# A minibinder against a Bacteroidota 3-hydroxyacyl-ACP dehydratase

The surface our binder covers on this 3-hydroxyacyl-ACP dehydratase, from an unclassified Bacteroidota, combines a largely hydrophobic patch of helices and loops with an exposed stretch of backbone alongside it. Charged side chains line the rim. The structures and binding outcomes here all come from computed models of the interface, and none is measured.

Target sequence: MLIENLFNIINKQKIAEGEFLINFNCNSKHIIFEGHFSNKPILPGVTMVQFVRESIEMLYNKKIKLISSKTVKFIHIIDPRIEQNLVLELKINYTDNNVYETRAIIKNDTTTFFQMRGNYAEF

Starting binder, 91 residues: DKKIKEKIFIIISRVADKKAREEGEFDADDFKYDDALEKKAKKLKKKLIKNNEKLSKEEIEEQIKEFIKSNAGSNGKNYFLVAAPLLLLLS

The two are predicted to dock like this:
């Protein structure tokens, strides 16, 4: 997993069929933050897109690729030094065409940081 | 090798995010997977892995920047769309 040294998964909870909560934080000392940015670390947006894909692969034990996405929004920056209890909320509808229709939100108790809708296919 | 894949992941993530933030508010456009782009990404991955011991960090970064820039066109918001196939190939 490319995110293994960047994202620390605290726990995973299945709350309904196709619905999951993943509690996590980020390694604020990760080399990715060197130069991103010099006055304060900010979690790069593309790493959140990657975290969604790798989380689905982990939950379903499959290899998948993103085939389309809509409404990918980076609503609020994430400082890995401050955010210690982040939640990835996944809502996944697995279709008859072997597509994982996914809604993903990254949030804490008060703030939504990221959201996307994506379709993934097995490969 | 896993270490070179992690280095490439870090570089892709920084390049894509920096360009998008320089252009202001930060919503990515709708994306549909393009087989031609995936083929180009596979070619770049093979080149970087084959030459990993011969290439400096700066040379790897420049090749990734060139790939993203050339395939994203004039719209920096598309950098995320171009980065996704590269990340897929590294996992």
């Amino acid at each position: 997993m490319l995110i293994e040294n960047l994202f620390n998964i605290i726990n995973k909870q299945k709350i309904a069929e196709g619905e999951f909560l993943i509690n996590f934080n980020c390694n604020s000392k990760h080399i990715i933050f060197e130069g991103h940015f010099s006055n304060k670390p900010i979690l790069p947006g593309v790493t959140m897109v990657q975290f969604v894909r790798e989380s689905i692969e982990m939950l379903y034990n499959k290899k998948i690729k993103l085939i389309s996405s809509k409404t990918v929004k980076f609503i609020h920056i994430i400082d890995p030094r401050i955010e210690q209890n982040l939640v990835l909320e996944l809502k996944i509808n697995y279709t008859d065409n072997n597509v994982y229709e996914t809604r993903a939100i990254i949030k804490n108790d008060t703030t939504t940081f990221f959201q996307m809708r994506g379709n993934y296919a097995e490969f | 090798d896993k270490k070179i894949k992690e280095k490439i992941f870090i570089i892709i993530s920084r390049v894509a995010d920096k360009k998008a933030r320089e252009e202001g508010e930060f919503d990515a456009d709708d994306f549909k997977y393009d087989d031609a782009l995936e083929k180009k990404a596979k070619k770049l991955k093979k080149k970087l892995i084959k030459n990993n011991e011969k290439l400096s960090k700066e040379e790897i970064e420049e090749q990734i920047k060139e790939f993203i820039k050339s395939n994203a066109g004039s719209n920096g918001k598309n950098y995320f769309l171009v980065a996704a196939p590269l990340l897929l190939l590294l996992s």

The binder's first helix lies across target Leu2, Ile31, Ile32 and Pro44. A long loop then forms backbone hydrogen bonds along the target between Ile67 and Phe74, and the fourth helix covers target Val46, Gln50 and Arg53. Each mutant carries replacements in the binder and is compared with the incumbent, the best design so far.

## 1. Ser13→Tyr

In a word, the prediction for Ser13→Tyr is worse, and by a wide margin. Ser13, in the first helix, sits against target Pro44, whereas the tyrosine mutant cannot be placed reliably at all. I infer that there is too little room for a ring here. We keep the starting design.

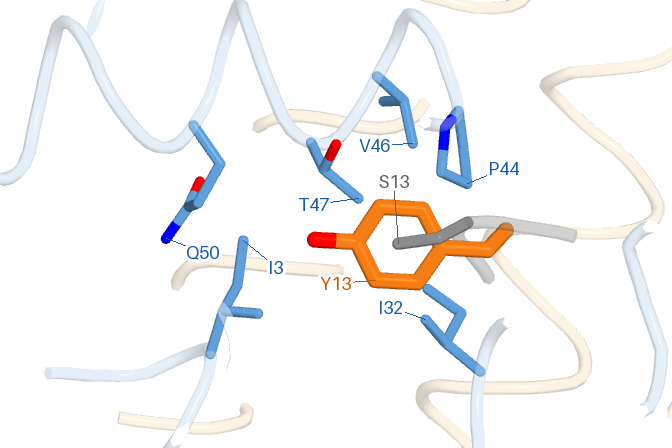
Ser13→Tyr near target Ile32, Pro44, Val46 and Thr47, with the old side chain gray, the new one orange and target residues blue. Only one of the repeated predictions is pictured each time, with dashes for its possible hydrogen bonds; the text counts only contacts that most of the models share.

## 2. Phe9→Trp/Ile10→Thr/Asp17→His/Phe31→Thr

These replacements make the modelled binder far less sticky, again with no trustworthy pose. In the incumbent, Phe9 rests on target Leu2, Thr47 and Gln50, Ile10 on target His30 through Ile32, and Phe31 on target Leu66 and Ser68. Asp17 hydrogen-bonds to target His36 and the Gly45 backbone. With so much disturbed, I cannot single out a cause.

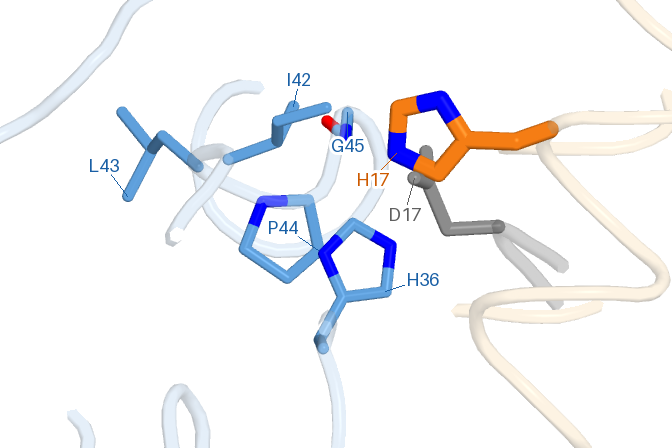
Asp17→His beside target His36, Pro44 and Gly45.

## 3. Phe26→Tyr

The Phe26→Tyr mutant's affinity is estimated to be higher than the incumbent's. This loop residue keeps its backbone hydrogen bond to target Phe74, although its ring packs less evidently there in this model. Elsewhere, binder Ser91 gains a hydrogen bond to target Gln50. The new hydroxyl finds no target partner, so the benefit may be indirect. Tyr26 is carried forward.

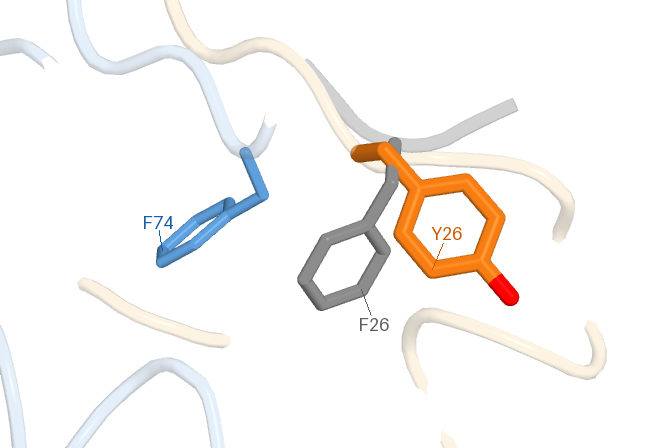
Phe26→Tyr next to target Phe74.

## 4. Ala36→Glu/Phe80→Leu

With Ala36→Glu/Phe80→Leu, the predicted interaction gains strength. Leu80, in the fourth helix, covers target Gly45, Val46 and Phe74 just as phenylalanine did, so this hydrophobic spot does not need a ring. Position 36, in the second helix, has no lasting target contact either way. The contacts don't explain the gain, and both replacements join the incumbent.

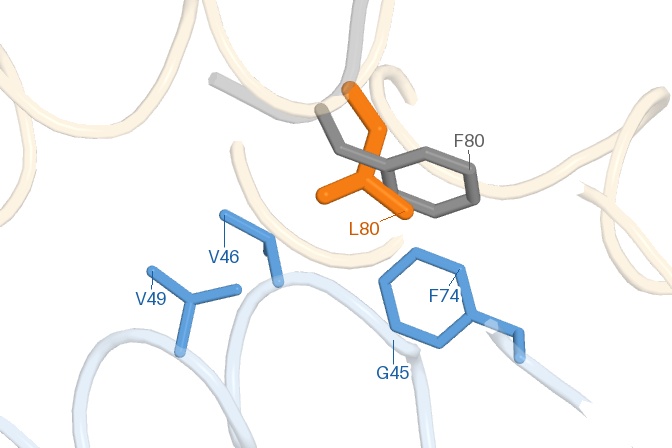
Phe80→Leu against target Gly45, Val46 and Phe74.

## 5. Leu88→Ile/Leu90→Arg

The computed verdict on this pair is much worse. Leu88 lay against target Arg53, Lys65 and Phe123, but isoleucine only grazes target Gln50 and Arg53. Arg90 gives up leucine's contact with target Leu2 and merely brushes Met1. The end of the fourth helix seems to lose its hydrophobic footing, and contacts from binder Ile10, Arg14 and Tyr26 also go.

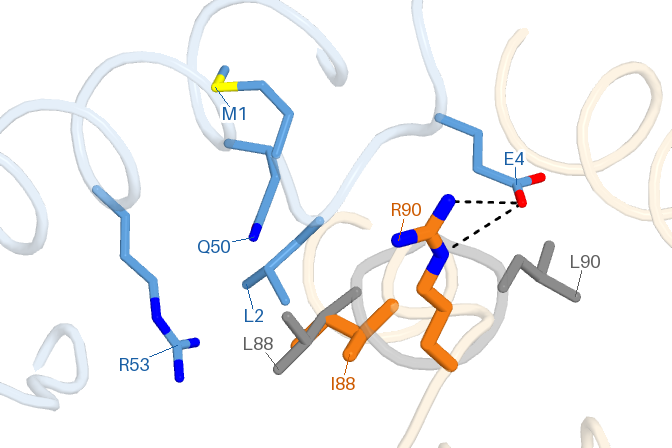
Leu88→Ile/Leu90→Arg near target Met1, Leu2, Gln50 and Arg53, with the old binder laid onto the new pose.

## 6. Tyr26→Trp/Leu87→Phe

Tyr26→Trp/Leu87→Phe leaves the binder much less sticky in the model. Trp26 touches target Phe74 but lacks the backbone hydrogen bond to it. Phe87 stays on target Val46 and Gln50, yet both it and binder Leu90 lose target Leu2, and binder Ser91 releases target Gln50. Either larger ring could be pushing its neighbours out of position.

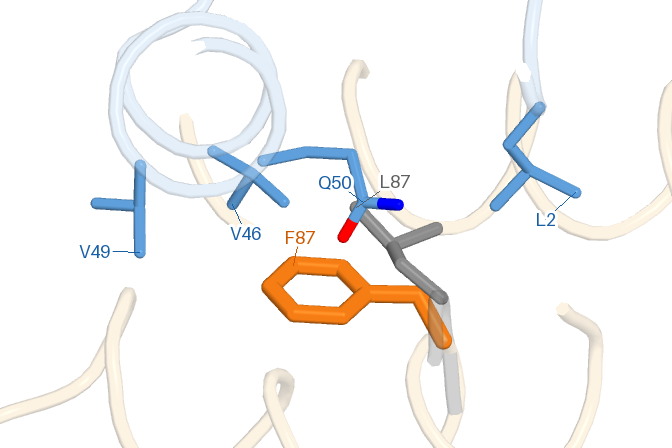
Leu87→Phe among target Leu2, Val46 and Gln50.

## 7. Ser13→Met/Arg21→Glu/Tyr33→Phe/Ala83→Tyr

Estimated affinity falls far below the incumbent's. Met13 reaches beyond target Pro44 to Ile32 and Val46, but the pose shifts and binder Ile10 loses target His30 and Ile32. Glu21 trades target Phe74 for Phe37, Phe33 retains only its backbone bond to target Ile67, and Tyr83 scarcely meets target Val46. Crowding at position 13 would agree with the tyrosine result, though it is not isolated here.

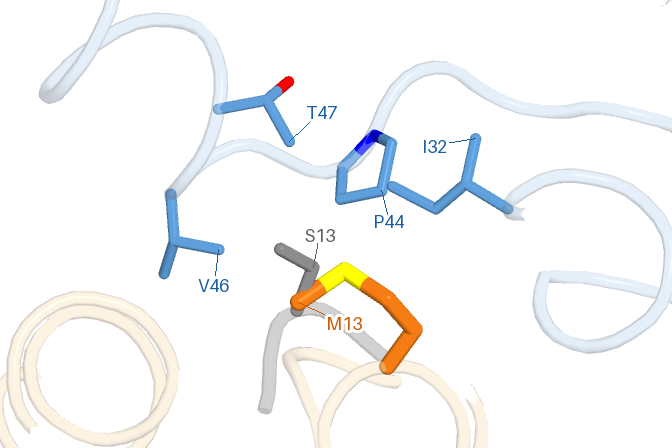
Ser13→Met among target Ile32, Pro44, Val46 and Thr47.

## 8. Lys5→Met/Phe31→Ile

The modelled interaction loses strength with this pair. Position 5 only skims target Leu2 before and after, and Ile31 preserves the loop's backbone bond to target Ser69. Binder Glu6 and Phe9 gain contacts, while Ile10, Leu87 and Ser91 lose some. Nothing at the replaced sites themselves accounts for the decline.

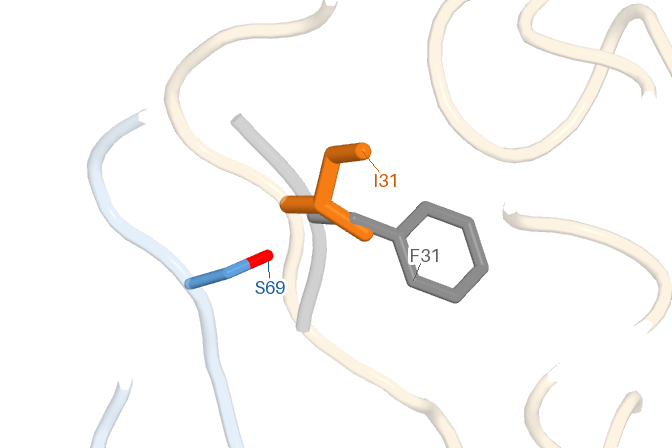
Phe31→Ile beside target Ser69.

## 9. Lys5→Trp/Arg21→His/Glu22→Ile/Leu88→Glu

I would sum up this prediction as far worse, and no dependable pose emerges. In the incumbent, Lys5 and Glu22 have little or no target contact, and Arg21 leans on target Phe74. My suspect is Glu88: despite nearby target Arg53 and Lys65, a carboxylate is a poor substitute for leucine against their aliphatic stems and target Phe123. The other replacements could also contribute.

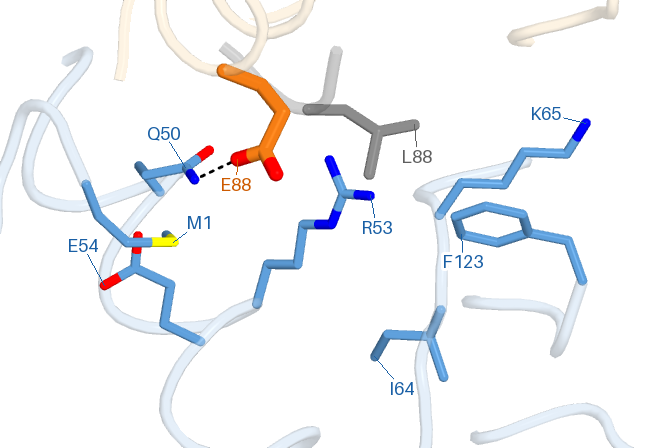
Leu88→Glu near target Arg53, Lys65 and Phe123.

## 10. Lys2→Tyr/Ser13→Ala/Glu22→Met/Phe31→Ala

This set is expected to make the binder far less sticky. Tyr2 cannot form lysine's salt bridge with target Glu4, and Ala13 only lightly touches target Pro44 and its surroundings. Met22 stays clear of the target, while Ala31 keeps the backbone bond to target Ser69. The lost charge pair is a plausible cost, and smallness alone may not suffice at position 13.

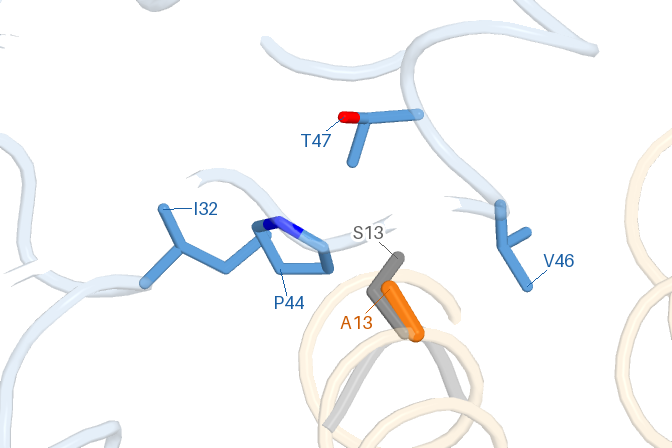
Ser13→Ala near target Ile32, Pro44, Val46 and Thr47.

## 11. Lys2→Arg/Tyr26→Phe/Leu80→His/Leu88→Phe

Affinity is estimated to be lower than the incumbent's. Arg2 keeps the salt bridge to target Glu4, and His80 and Phe88 retain their predecessors' partners. Phe26 lacks the backbone bond to target Phe74, although it made that bond in the starting design, and binder Ser91 loses target Gln50. Undoing the tyrosine may matter, as may putting polar histidine on a hydrophobic spot.

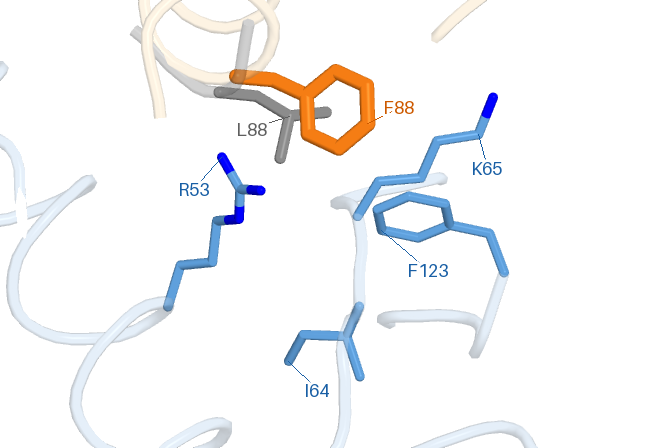
Leu88→Phe against target Arg53, Lys65 and Phe123.

## 12. Ile10→Thr/Asp17→Glu/Asp27→Glu/Leu81→Met

Here the computed interaction grows stronger. Thr10 holds target Ile31 and Ile32 but leaves His30, which now hydrogen-bonds to binder Glu6. Glu17 gives up target His36 while keeping Pro44 and the Gly45 backbone, and Glu27 stays against target Lys73. Flexible Met81 adds target Val49 to its contact with Val72, although binder Tyr26 and Leu80 lose some packing. No replacement can take sole credit, and all four enter the incumbent.

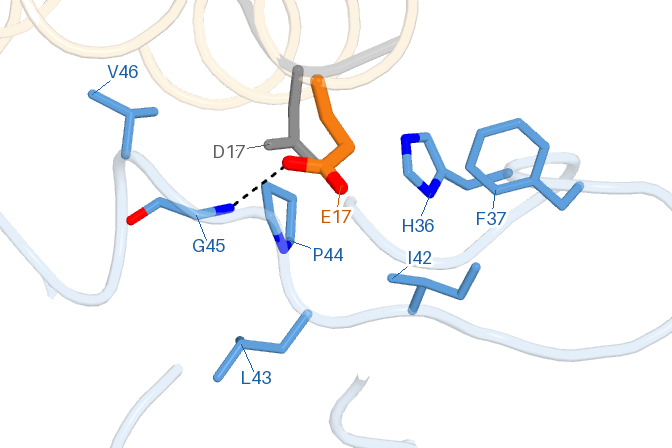
Asp17→Glu beside target His36, Pro44 and Gly45.

## 13. Asp30→Asn/Leu90→Gly

The short answer from the model is much worse. Asp30 lay against target Lys70 and hydrogen-bonded to the Thr71 backbone, whereas neutral Asn30 makes backbone bonds to target Ser69 and Lys70. Gly90 has no side chain to cover target Leu2 and may loosen the helix end. Binder Phe9, Thr10 and Arg14 lose packing too. As with arginine at position 90, losing the leucine is a likely but unproven cause.

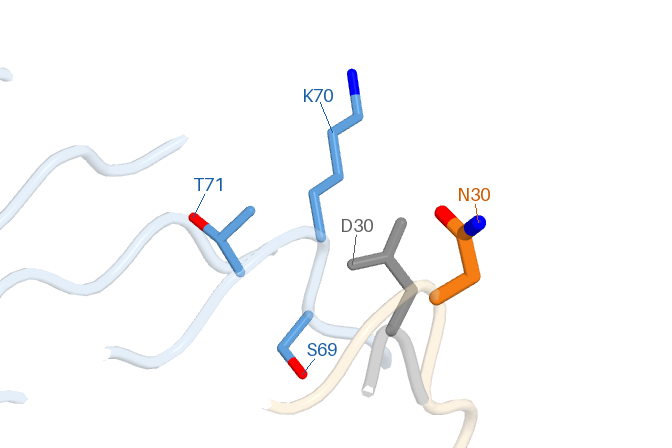
Asp30→Asn along target Ser69, Lys70 and Thr71.

## 14. Glu6→Lys

Glu6→Lys renders the binder less sticky in the prediction. Glutamate hydrogen-bonds to target Asn5 and His30, while lysine settles on no partner. Binder Lys2 also loses its salt bridge to target Glu4, and Thr10 slips off target Ile31. This lone replacement suggests that a hydrogen-bond acceptor here steadies the start of the first helix.

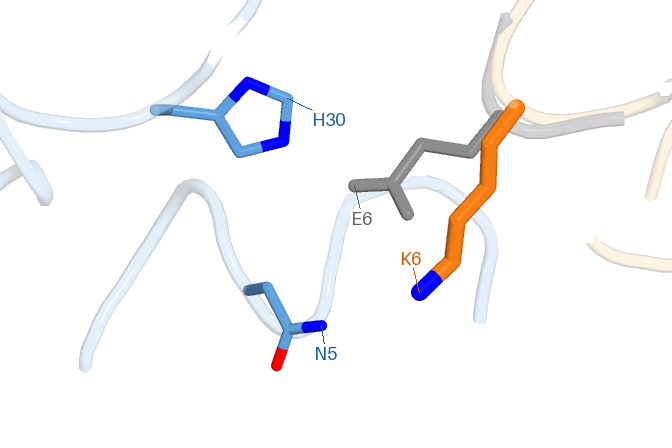
Glu6→Lys near target Asn5 and His30.

## 15. Ile8→Leu/Leu87→Ile

This mutant's estimated affinity is below the incumbent's. Position 8 makes no steady contact with the target, and Ile87 still rests on target Val46 and Gln50. The losses come in the first helix, where Glu6 releases target His30 and Phe9 leaves target Ile3 and Ile32. Altered branching may subtly change how the binder's helices sit.

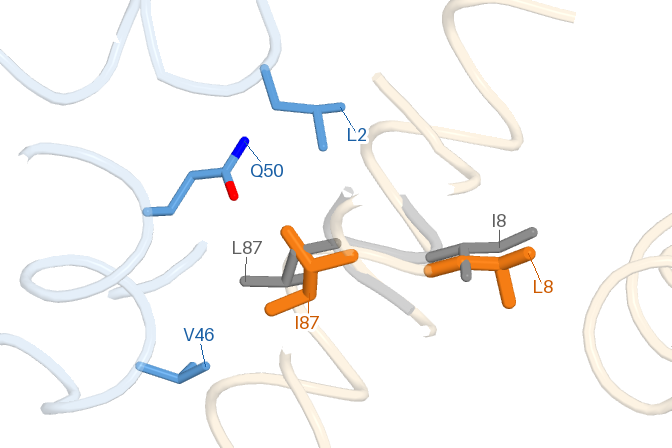
Leu87→Ile/Ile8→Leu, with target Leu2, Val46 and Gln50.

## 16. Glu17→Asp/Asp30→Glu/Tyr33→Thr/Leu87→Ile

The predicted interaction weakens against the incumbent. Asp17 recovers the hydrogen bond to target His36, but Glu30 makes only a backbone bond to target Lys70. Smaller Thr33 holds target Ile67 while losing Leu66 and Ser68, and Ile87 loses target Val46. Regaining His36 apparently does not offset the other changes.

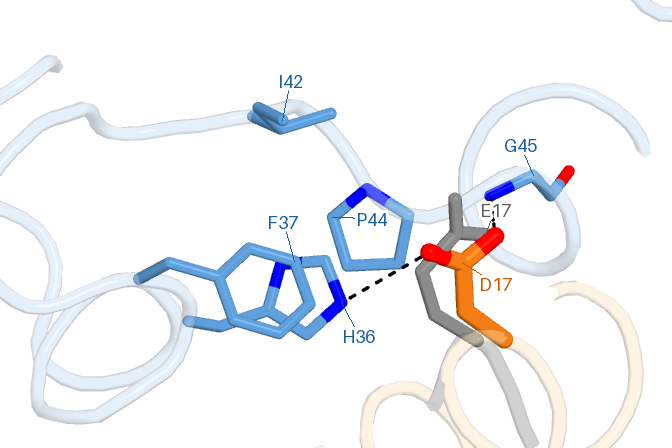
Glu17→Asp beside target His36, Pro44 and Gly45.

## What the target asks of a binder

The best design is mutant 12, which carries Ile10→Thr/Asp17→Glu/Phe26→Tyr/Asp27→Glu/Ala36→Glu/Phe80→Leu/Leu81→Met. Its interface is confidently modelled, and it is predicted to bind far better than the starting design.

Final sequence: DKKIKEKIFTIISRVAEKKAREEGEYEADDFKYDDELEKKAKKLKKKLIKNNEKLSKEEIEEQIKEFIKSNAGSNGKNYLMVAAPLLLLLS

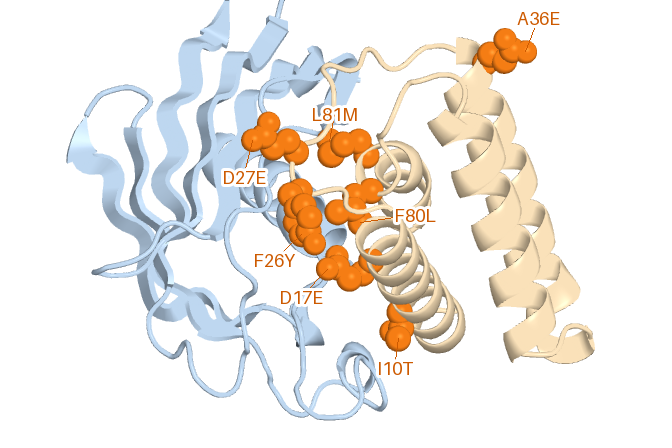
The final complex, with the target pale blue, the binder pale orange and side chains that differ from the start as orange spheres.

In the binder's first helix, the predictions favor a positive charge at 2 for target Glu4, glutamate at 6 for target Asn5 and His30, and Phe9 and Thr10 on the hydrophobic patch around target Ile32. They favor serine at 13 against target Pro44, and an acidic side chain at 17 for the target's Gly45 backbone.

Along the loop, they favor backbone pairing from binder positions 26, 28, 31 and 33 to target Phe74, Val72, Ser69 and Ile67, with aromatics at 26, 31 and 33 and aspartate at 30. Tyrosine is the preferred ring at 26. In the fourth helix, they favor leucines at 80, 87, 88 and 90 and methionine at 81, covering target Phe74, Val46, Phe123, Leu2 and Val49, with Ser91 bonding to target Gln50 and Arg53.

The clearest things to avoid are a bulky ring at binder position 13 and a charge reversal at 6. Every mutant that replaces Leu87, Leu88 or Leu90 also fares worse in the models, even with isoleucine at 87 or 88, but those replacements always come with others, so that warning is less certain.